Q: Which surface of the target does the binder cover, and what are the starting sequences? The target is the Group-specific protein from Bacillales, and the binder is a nanobody of 112 residues. Numbering runs sequentially along each chain, not by an antibody scheme.
Target sequence: MKVESEKALRVKSLSQDILEHLMEDSTSYNHEDLKHVIEMLSRSVSDLATLYTDRECDHETALKGTISKMRISYNVLQYKETSKLVRKQDKYHPQP
Starting binder sequence: EVQLVESGGGLVQAGGSLRLSCVASGITLDDDALAWYRQPPGNERDWVATIIDGETSYADSVKGRFTVSRDNAKNTLYLQMNSLEPEDTATYYCWDYENYIWGQGTLVTVSS

Here is the predicted structure of the unmutated complex.
């Protein structure tokens, strides 16, 4: 329960972060980026629905995959600030 | 030390094929969500393809022509590019969504 609970809370937090970003955001996103985000979020919903419908589903694996797709989505939406990639030698060892 | 190194770029005629490689060191790519992006001269970086586990996604402009894959034994991400067009001319970068790192890029030039 604790591990599944933690990942599920992370999914909720990412959803809130995405929504907060979009509500404040005046960025003009290109068509391909938006389709990428929609695809990732749609696949995330499918993963979560599988948790509900398939009692033999590995919850840990499904939640991990959901988190990854939602992180991709959030990363893409924030991409305007990093649309010009930092050169390897300038930012090669990033720390979160 | 974590590195992504892209290679395989070059000059190719329209209609041709090229395979790009992105080799990782200092990390394993096994489970990471990975992508290819490209930056045409004088333009912003555009998303090309993403691979998560075994699932792939492609930008409309490359769908059916490009294939992303990975070889975990070689810790390498690939982009197979077929039916190349002059509009595919760009510097191609691999991106690791888990580690937030880019490679230095490999230039692809498609001539008419």

A: The nanobody covers a mostly helical surface. One stretch runs from target E32 to D47 and the other from K64 to K80. The surface is rich in charge, with K35, R43, K64, K69 and R71 among its basic residues and E32, D33, E39 and D47 among its acidic ones. Between them lie less polar spots such as I72 and Y79. No laboratory data enter here: the structures are computed models, and every effect on binding is a computational prediction.

In the starting model, binder CDR1 places D31 in a salt bridge with target K64 and A33 against I72. In CDR2, T50 hydrogen-bonds to H36, I52 lies against K69 and I72, E55 pairs with R43, the backbone of T56 hydrogen-bonds to R43, and S57 hydrogen-bonds to E39. In CDR3, Y97 sits on I72 and N75, while E98 hydrogen-bonds to S68 and forms a salt bridge with R71. From the framework, W47 meets H36, W102 meets Y79, and D60 pairs with K35 while sitting close to the like-charged E32.

Q: The first round makes E98A+I101Y, both in CDR3. What happens?

A: The predicted effect is negative, so the starting sequence remains the working design. E98 gives up its hydrogen bond to target S68 and its salt bridge with R71. I101 has only a marginal contact with Y92 to begin with. The variant's model is too uncertain to show what replaces these contacts. A likely factor is that alanine is small and uncharged, so it can't stand in for glutamate, though the pair is tested together.

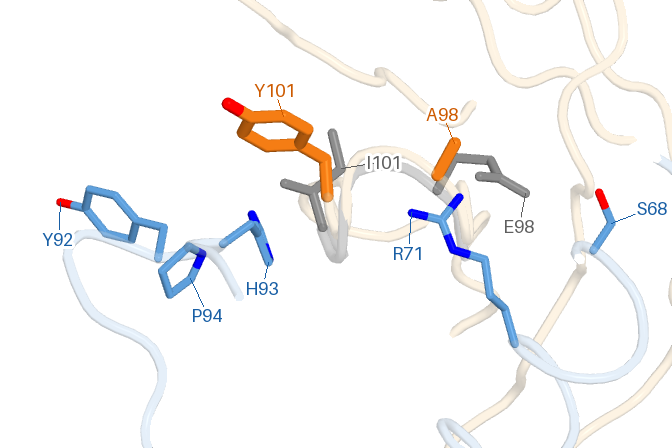
Close-up of E98A+I101Y, with the old side chains in gray, the new ones in orange and target residues including S68, R71 and Y92 in blue. Dashes in these pictures mark polar contacts in a single prediction; only those that persist from model to model count as bonds in the text.

Q: Next comes a single substitution in CDR1, D31L. How does it fare?

A: Its predicted effect is negative, and D31 stays. In the working design this aspartate forms a salt bridge with target K64. Leucine carries no charge, so it can't keep that bridge, which probably explains the drop. Where the leucine settles can't be read reliably from the model.

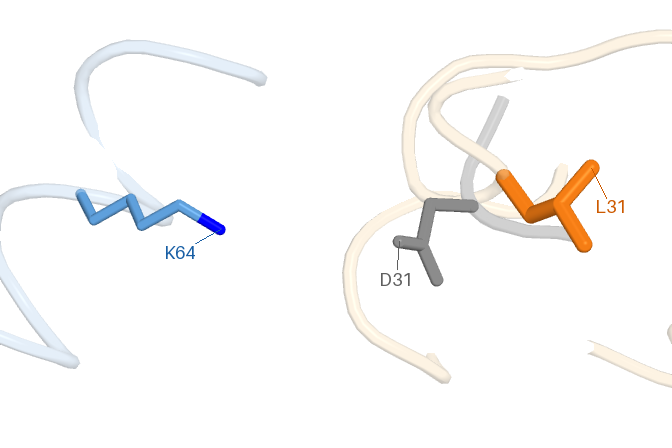
Close-up of D31L beside target K64.

Q: The next round pairs S57N in CDR2 with Y97T in CDR3. What is the result?

A: Negative again, by prediction, and neither change is kept. S57 starts with a hydrogen bond to target E39, and Y97 lies against I72 and N75. The variant's placement is uncertain, so the new contacts are unknown. Threonine is smaller than tyrosine and has no aromatic ring, which may weaken the contact with I72. Asparagine is still polar, so its share of the loss is harder to judge.

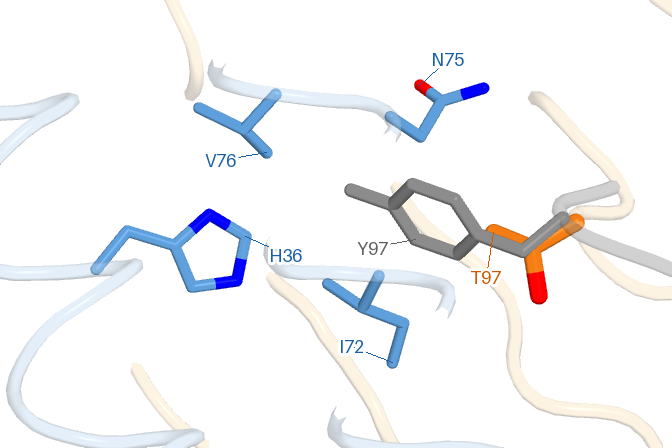
Close-up of Y97T, the variant laid onto the earlier design's pose, near target H36, I72, N75 and V76.

Q: What about S57I in CDR2 together with I101L in CDR3?

A: The working design stands, because the predicted effect of this pair is negative. S57 is the residue with more to lose, namely its hydrogen bond to target E39; I101 makes only a slight contact with Y92. Isoleucine's side chain can't hydrogen-bond, which plausibly accounts for much of the harm. The model doesn't settle on a dependable new arrangement, and the two changes aren't separated.

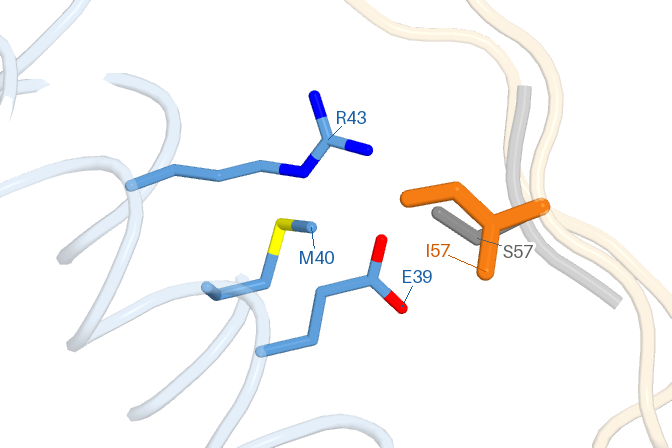
Close-up of S57I near target E39, M40 and R43.

Q: Then Y97F+N99A, two changes within CDR3?

A: The predicted effect is neutral: the variant comes out about level with the working design, which is left unchanged. F97 lies against target I72 and N75 just as Y97 does. N99 has no lasting contact with the target, and neither does A99. This suggests that the aromatic ring at 97 matters more than tyrosine's hydroxyl.

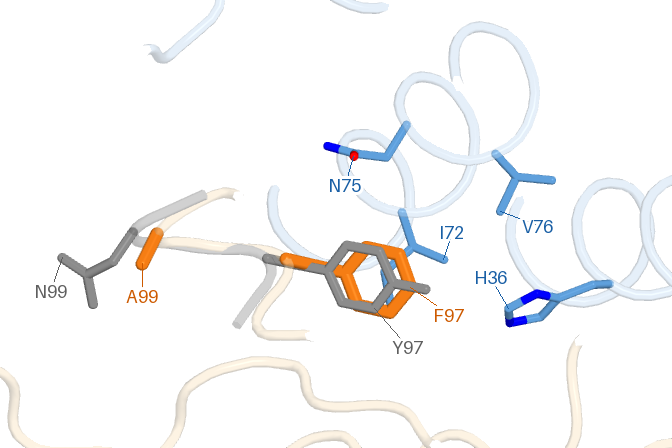
Close-up of Y97F near target H36, I72, N75 and V76, from the variant that also carries N99A.

Q: Two CDR2 positions change in the next round, T50V+E55R. What does the prediction say?

A: The predicted effect is strongly negative, and both original residues remain. Before the change, T50 hydrogen-bonds to target H36 and E55 forms a salt bridge with R43. The variant has no reliably modelled interface. Arginine at 55 reverses the charge and would set positive against positive at R43, a probable source of trouble. Valine also gives up the side-chain hydrogen bond, so the blame can't be divided.

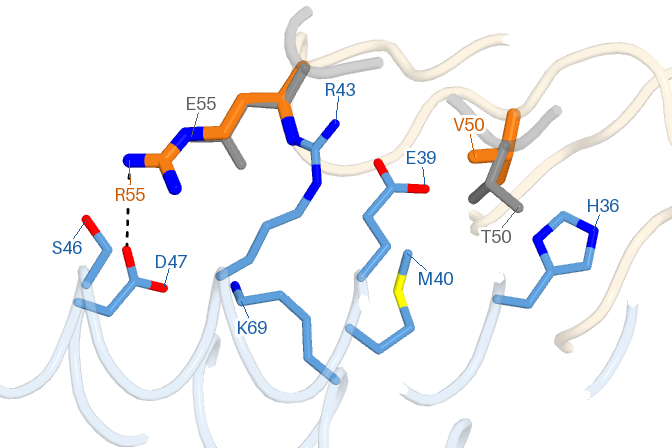
Close-up of T50V+E55R near target H36, R43, D47 and K69.

Q: T50V returns, now with W95H in CDR3. Does the new partner alter the picture?

A: The effect is still predicted to be negative, though less severe than in the previous round, and the working design is unchanged. T50 again loses its hydrogen bond to target H36, which valine's side chain can't replace. W95 has only a faint contact with N75 in the working design. The new contacts remain unresolved, and histidine's own contribution can't be isolated.

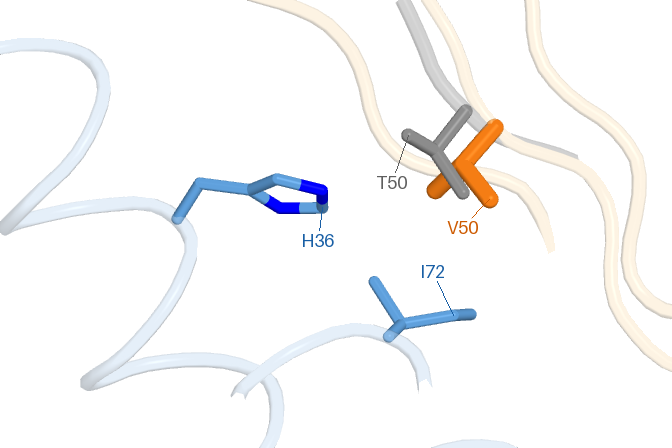
Close-up of T50V near target H36 and I72.

Q: What does A33H in CDR1 do alongside A59Y in CDR2?

A: This round has a strongly negative predicted effect, so both alanines stay. A33 lies against target I72, while A59 only grazes E32. Each replacement is much larger than alanine, and crowding is a reasonable suspicion. It is no more than that, since the variant's model gives no trustworthy contacts and the two positions change together.

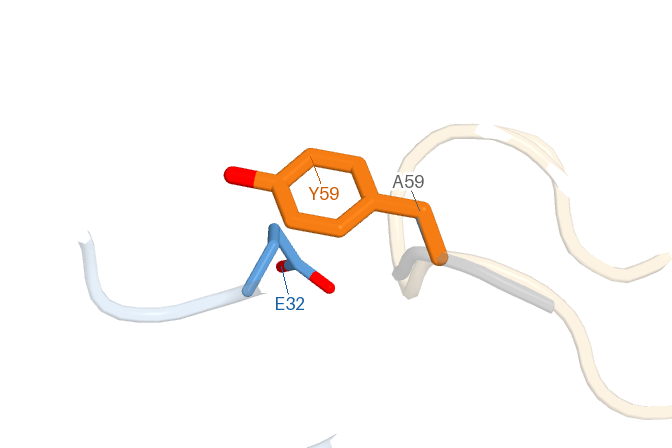
Close-up of A59Y, the variant laid onto the earlier design's pose, near target E32.

Q: And T50D in CDR2 with Y100I in CDR3?

A: Neither is adopted, as the predicted effect is negative. T50 begins with its hydrogen bond to target H36, and Y100 has passing contacts with R71, N75 and P94. Isoleucine removes an aromatic ring, which may cost something there. Aspartate can still hydrogen-bond, so the lost contact alone doesn't explain why it would fail, and the uncertain model doesn't help.

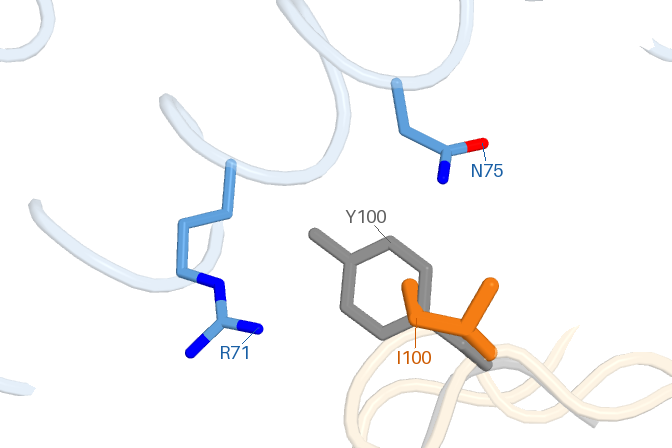
Close-up of Y100I, the variant laid onto the earlier design's pose, near target R71 and N75.

Q: Next is I52V+S57G, both in CDR2. What follows?

A: A negative predicted effect, and the working design carries on as before. I52 lies against target K69 and I72, and S57 hydrogen-bonds to E39. Glycine has no side chain with which to make that bond, so S57G is a plausible cause. Valine is only slightly smaller than isoleucine, and this pair can't show whether it does any harm. The variant's contacts aren't resolved.

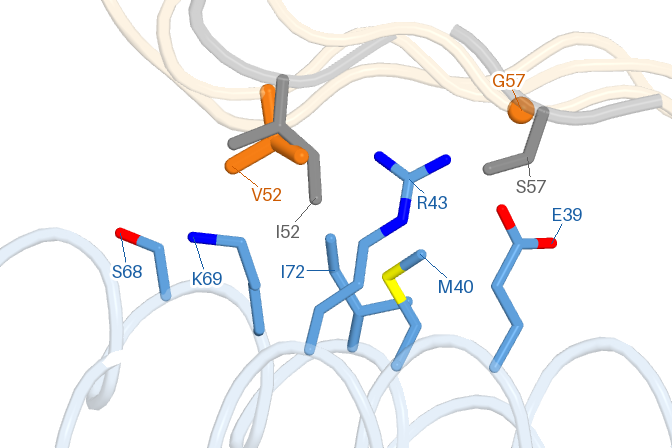
Close-up of I52V+S57G near target E39, R43, K69 and I72.

Q: Position 98 in CDR3 comes up again, this time alone, as E98F. What is the outcome?

A: The predicted effect is positive, and E98F enters the working design. Glutamate's hydrogen bond to target S68 and salt bridge with R71 disappear, but F98 lies against both residues instead. The pose shifts as well, and I52 now touches S68. As a single substitution, the gain belongs to E98F. The likely reason is that a large aromatic side chain makes up in contact area for the charge it gives up.

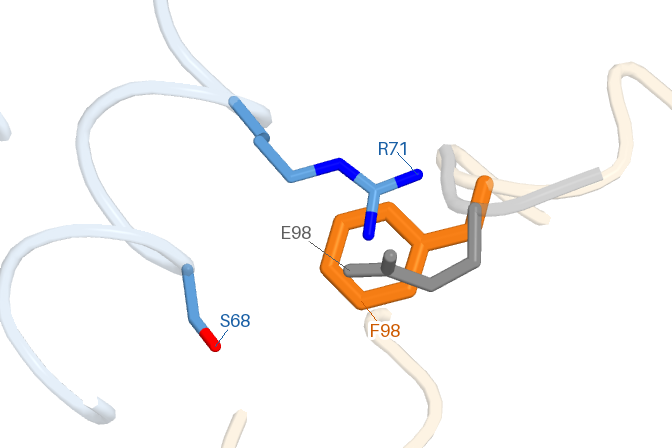
Close-up of E98F near target S68 and R71.

Q: With F98 in place, what do I52V in CDR2 and Y100K in CDR3 do together?

A: The predicted effect is strongly negative, and both are dropped. In the current model I52 rests on target S68 and I72, and Y100 has a weak contact with N75. The variant can't be placed with confidence. Lysine replaces an aromatic ring with a flexible charged chain, which may be the costlier change, but the round doesn't separate it from I52V.

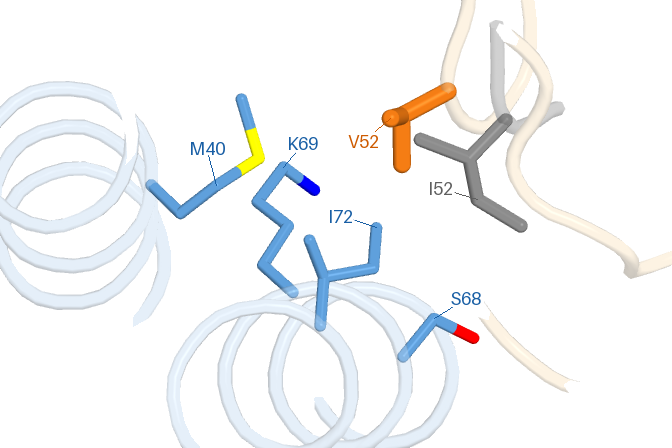
Close-up of I52V near target M40, S68, K69 and I72.

Q: D53G is a single change in CDR2. How is it predicted to behave?

A: The effect is strongly negative, and D53 is retained. The contacts don't explain this. D53 has no lasting contact with the target in the working design, and neither does G53. The pose shifts, and framework residue E44 even gains a salt bridge with target K80. One possibility is that losing a negative charge matters near such a basic surface.

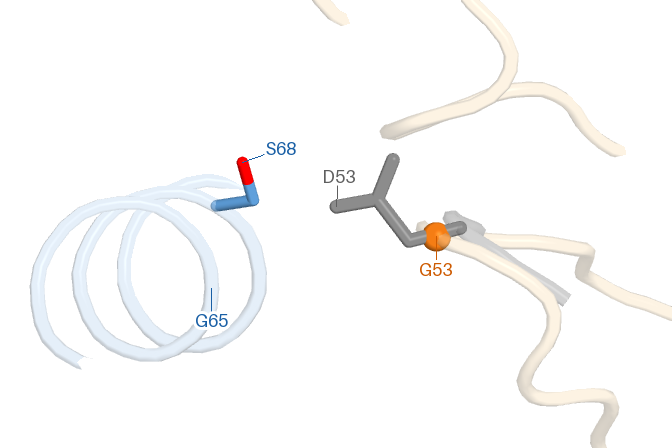
Close-up of D53G near target G65 and S68.

Q: T50D comes back, paired with Y100R. What happens now?

A: It is set aside, with a negative predicted effect, even though this variant shows clear new contacts. D50 forms a salt bridge with target R43, while R100 pairs with D33 and lies against Y79. T50's contacts with H36, a hydrogen bond and packing, are gone, and the binder adopts a different pose. New salt bridges evidently don't guarantee a better prediction; the rearrangement may cost more than they return.

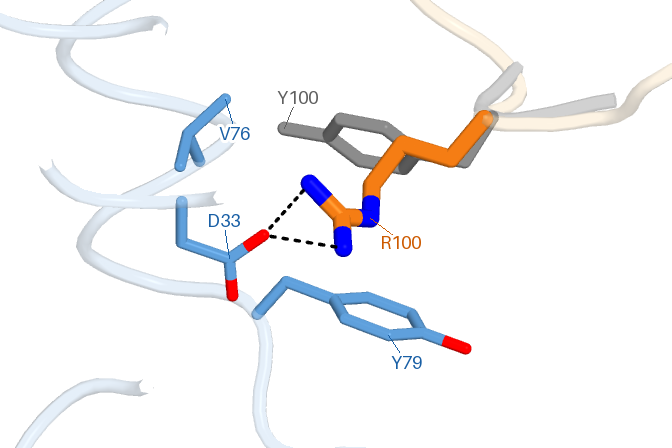
Close-up of Y100R, the old binder laid onto the new pose, near target D33, V76 and Y79.

Q: What does G54D in CDR2 do with Y97F in CDR3?

A: The pair has a positive predicted effect, and both join E98F in the working design. F97 keeps its contact with target I72 and N75 and adds V76, although the backbone hydrogen bond from 97 to N75 is absent from this model. D54 has no lasting contact, just like G54. The pose shifts, and E55 now also lies against K69. The nonpolar ring of phenylalanine suits I72 and V76, but D54 may contribute too, since the two arrive together.

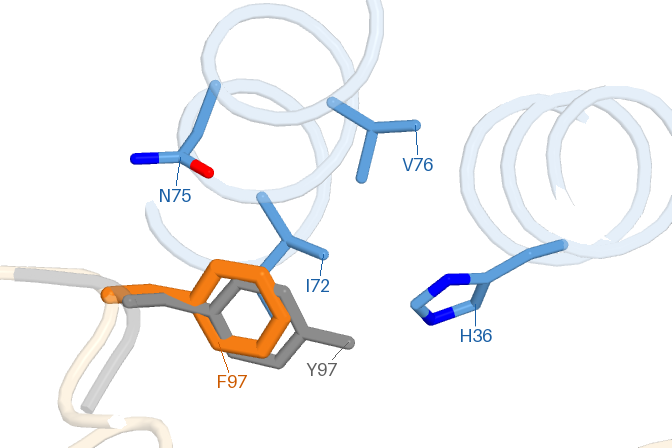
Close-up of Y97F near target H36, I72, N75 and V76.

Q: D31W tests CDR1 on its own. What is the result?

A: A strongly negative predicted effect, so D31 remains. Its salt bridge with target K64 is lost, W31 finds no steady contact of its own, and the pose shifts. Tryptophan is large but uncharged, and here its size doesn't appear to compensate for the missing charge.

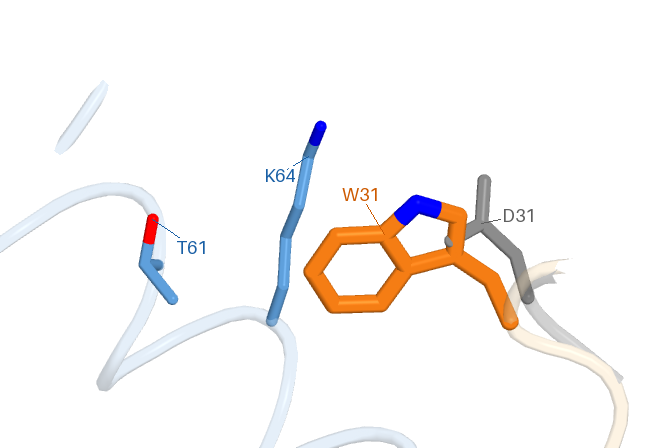
Close-up of D31W near target T61 and K64.

Q: And L29I in CDR1 with I52V in CDR2?

A: The predicted effect is positive, and both substitutions are carried forward. V52 keeps its contact with target I72 but no longer touches S68. Position 29 has no steady contact before or after. The pose shifts, and D53 gains a salt bridge with K64. That extra pairing of opposite charges may help, though neither substitution can be credited alone.

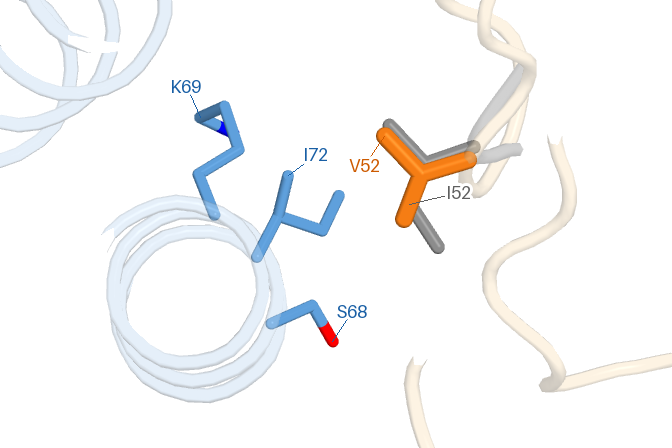
Close-up of I52V near target S68, K69 and I72.

Q: Which sequence is the best overall, and how does it differ from the start?

A: The best is the working design as it now stands, with L29I+I52V+G54D+Y97F+E98F. Its predicted effect relative to the start is strongly positive, while confidence in its modelled interface is only moderate.
Final binder sequence: EVQLVESGGGLVQAGGSLRLSCVASGITIDDDALAWYRQPPGNERDWVATIVDDETSYADSVKGRFTVSRDNAKNTLYLQMNSLEPEDTATYYCWDFFNYIWGQGTLVTVSS

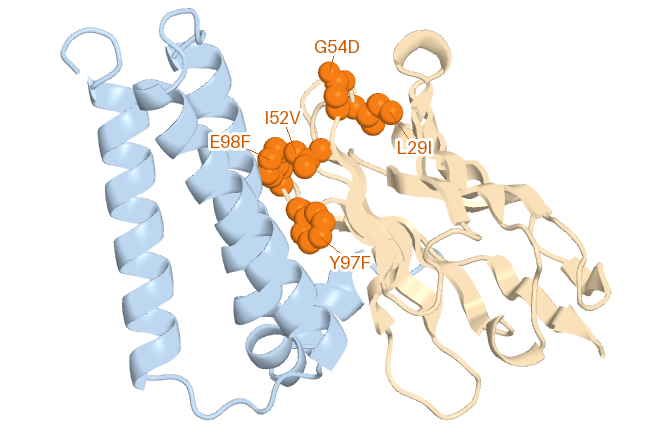
The whole final complex, with the target in pale blue, the binder in pale orange and the side chains that differ from the start as orange spheres.

Q: What, then, does this target want from a binder?

A: The predictions favor acidic side chains facing the target's basic residues. D31 is the clearest case: leucine and tryptophan, each tried alone, both lose out, and in the final model the aspartate still pairs with K64. D53 pairs with K64 there too, and glycine at 53 is strongly disfavored. E55 pairs with R43 and K69, and the one charge reversal tried there, alongside T50V, fares very badly.

In CDR3, the predictions favor aromatic rings. F98 rests on S68 and R71, and its benefit is isolated. F97 reaches I72, N75 and V76; it is neutral in one pairing and part of a gain in another, whereas threonine appears only in a losing pair. Y100 is best left alone, since isoleucine, lysine and arginine all sit in losing pairs.

In CDR2, small polar residues look worth keeping: T50 for H36 and S57 for E39. Every replacement tried at either position loses, though always with a partner. Position 52 wants a modest nonpolar side chain against I72. Valine there appears in two losing pairs and one gaining pair, so its value seems to depend on context. A33 is best kept small, with the caution that histidine is tried only alongside A59Y.

What to avoid, on these predictions, is removing negative charge near K64 or R43, trading away the hydrogen bonds to H36 and E39, or judging a variant by its new salt bridges alone. Whether any of these designs binds in reality remains unknown.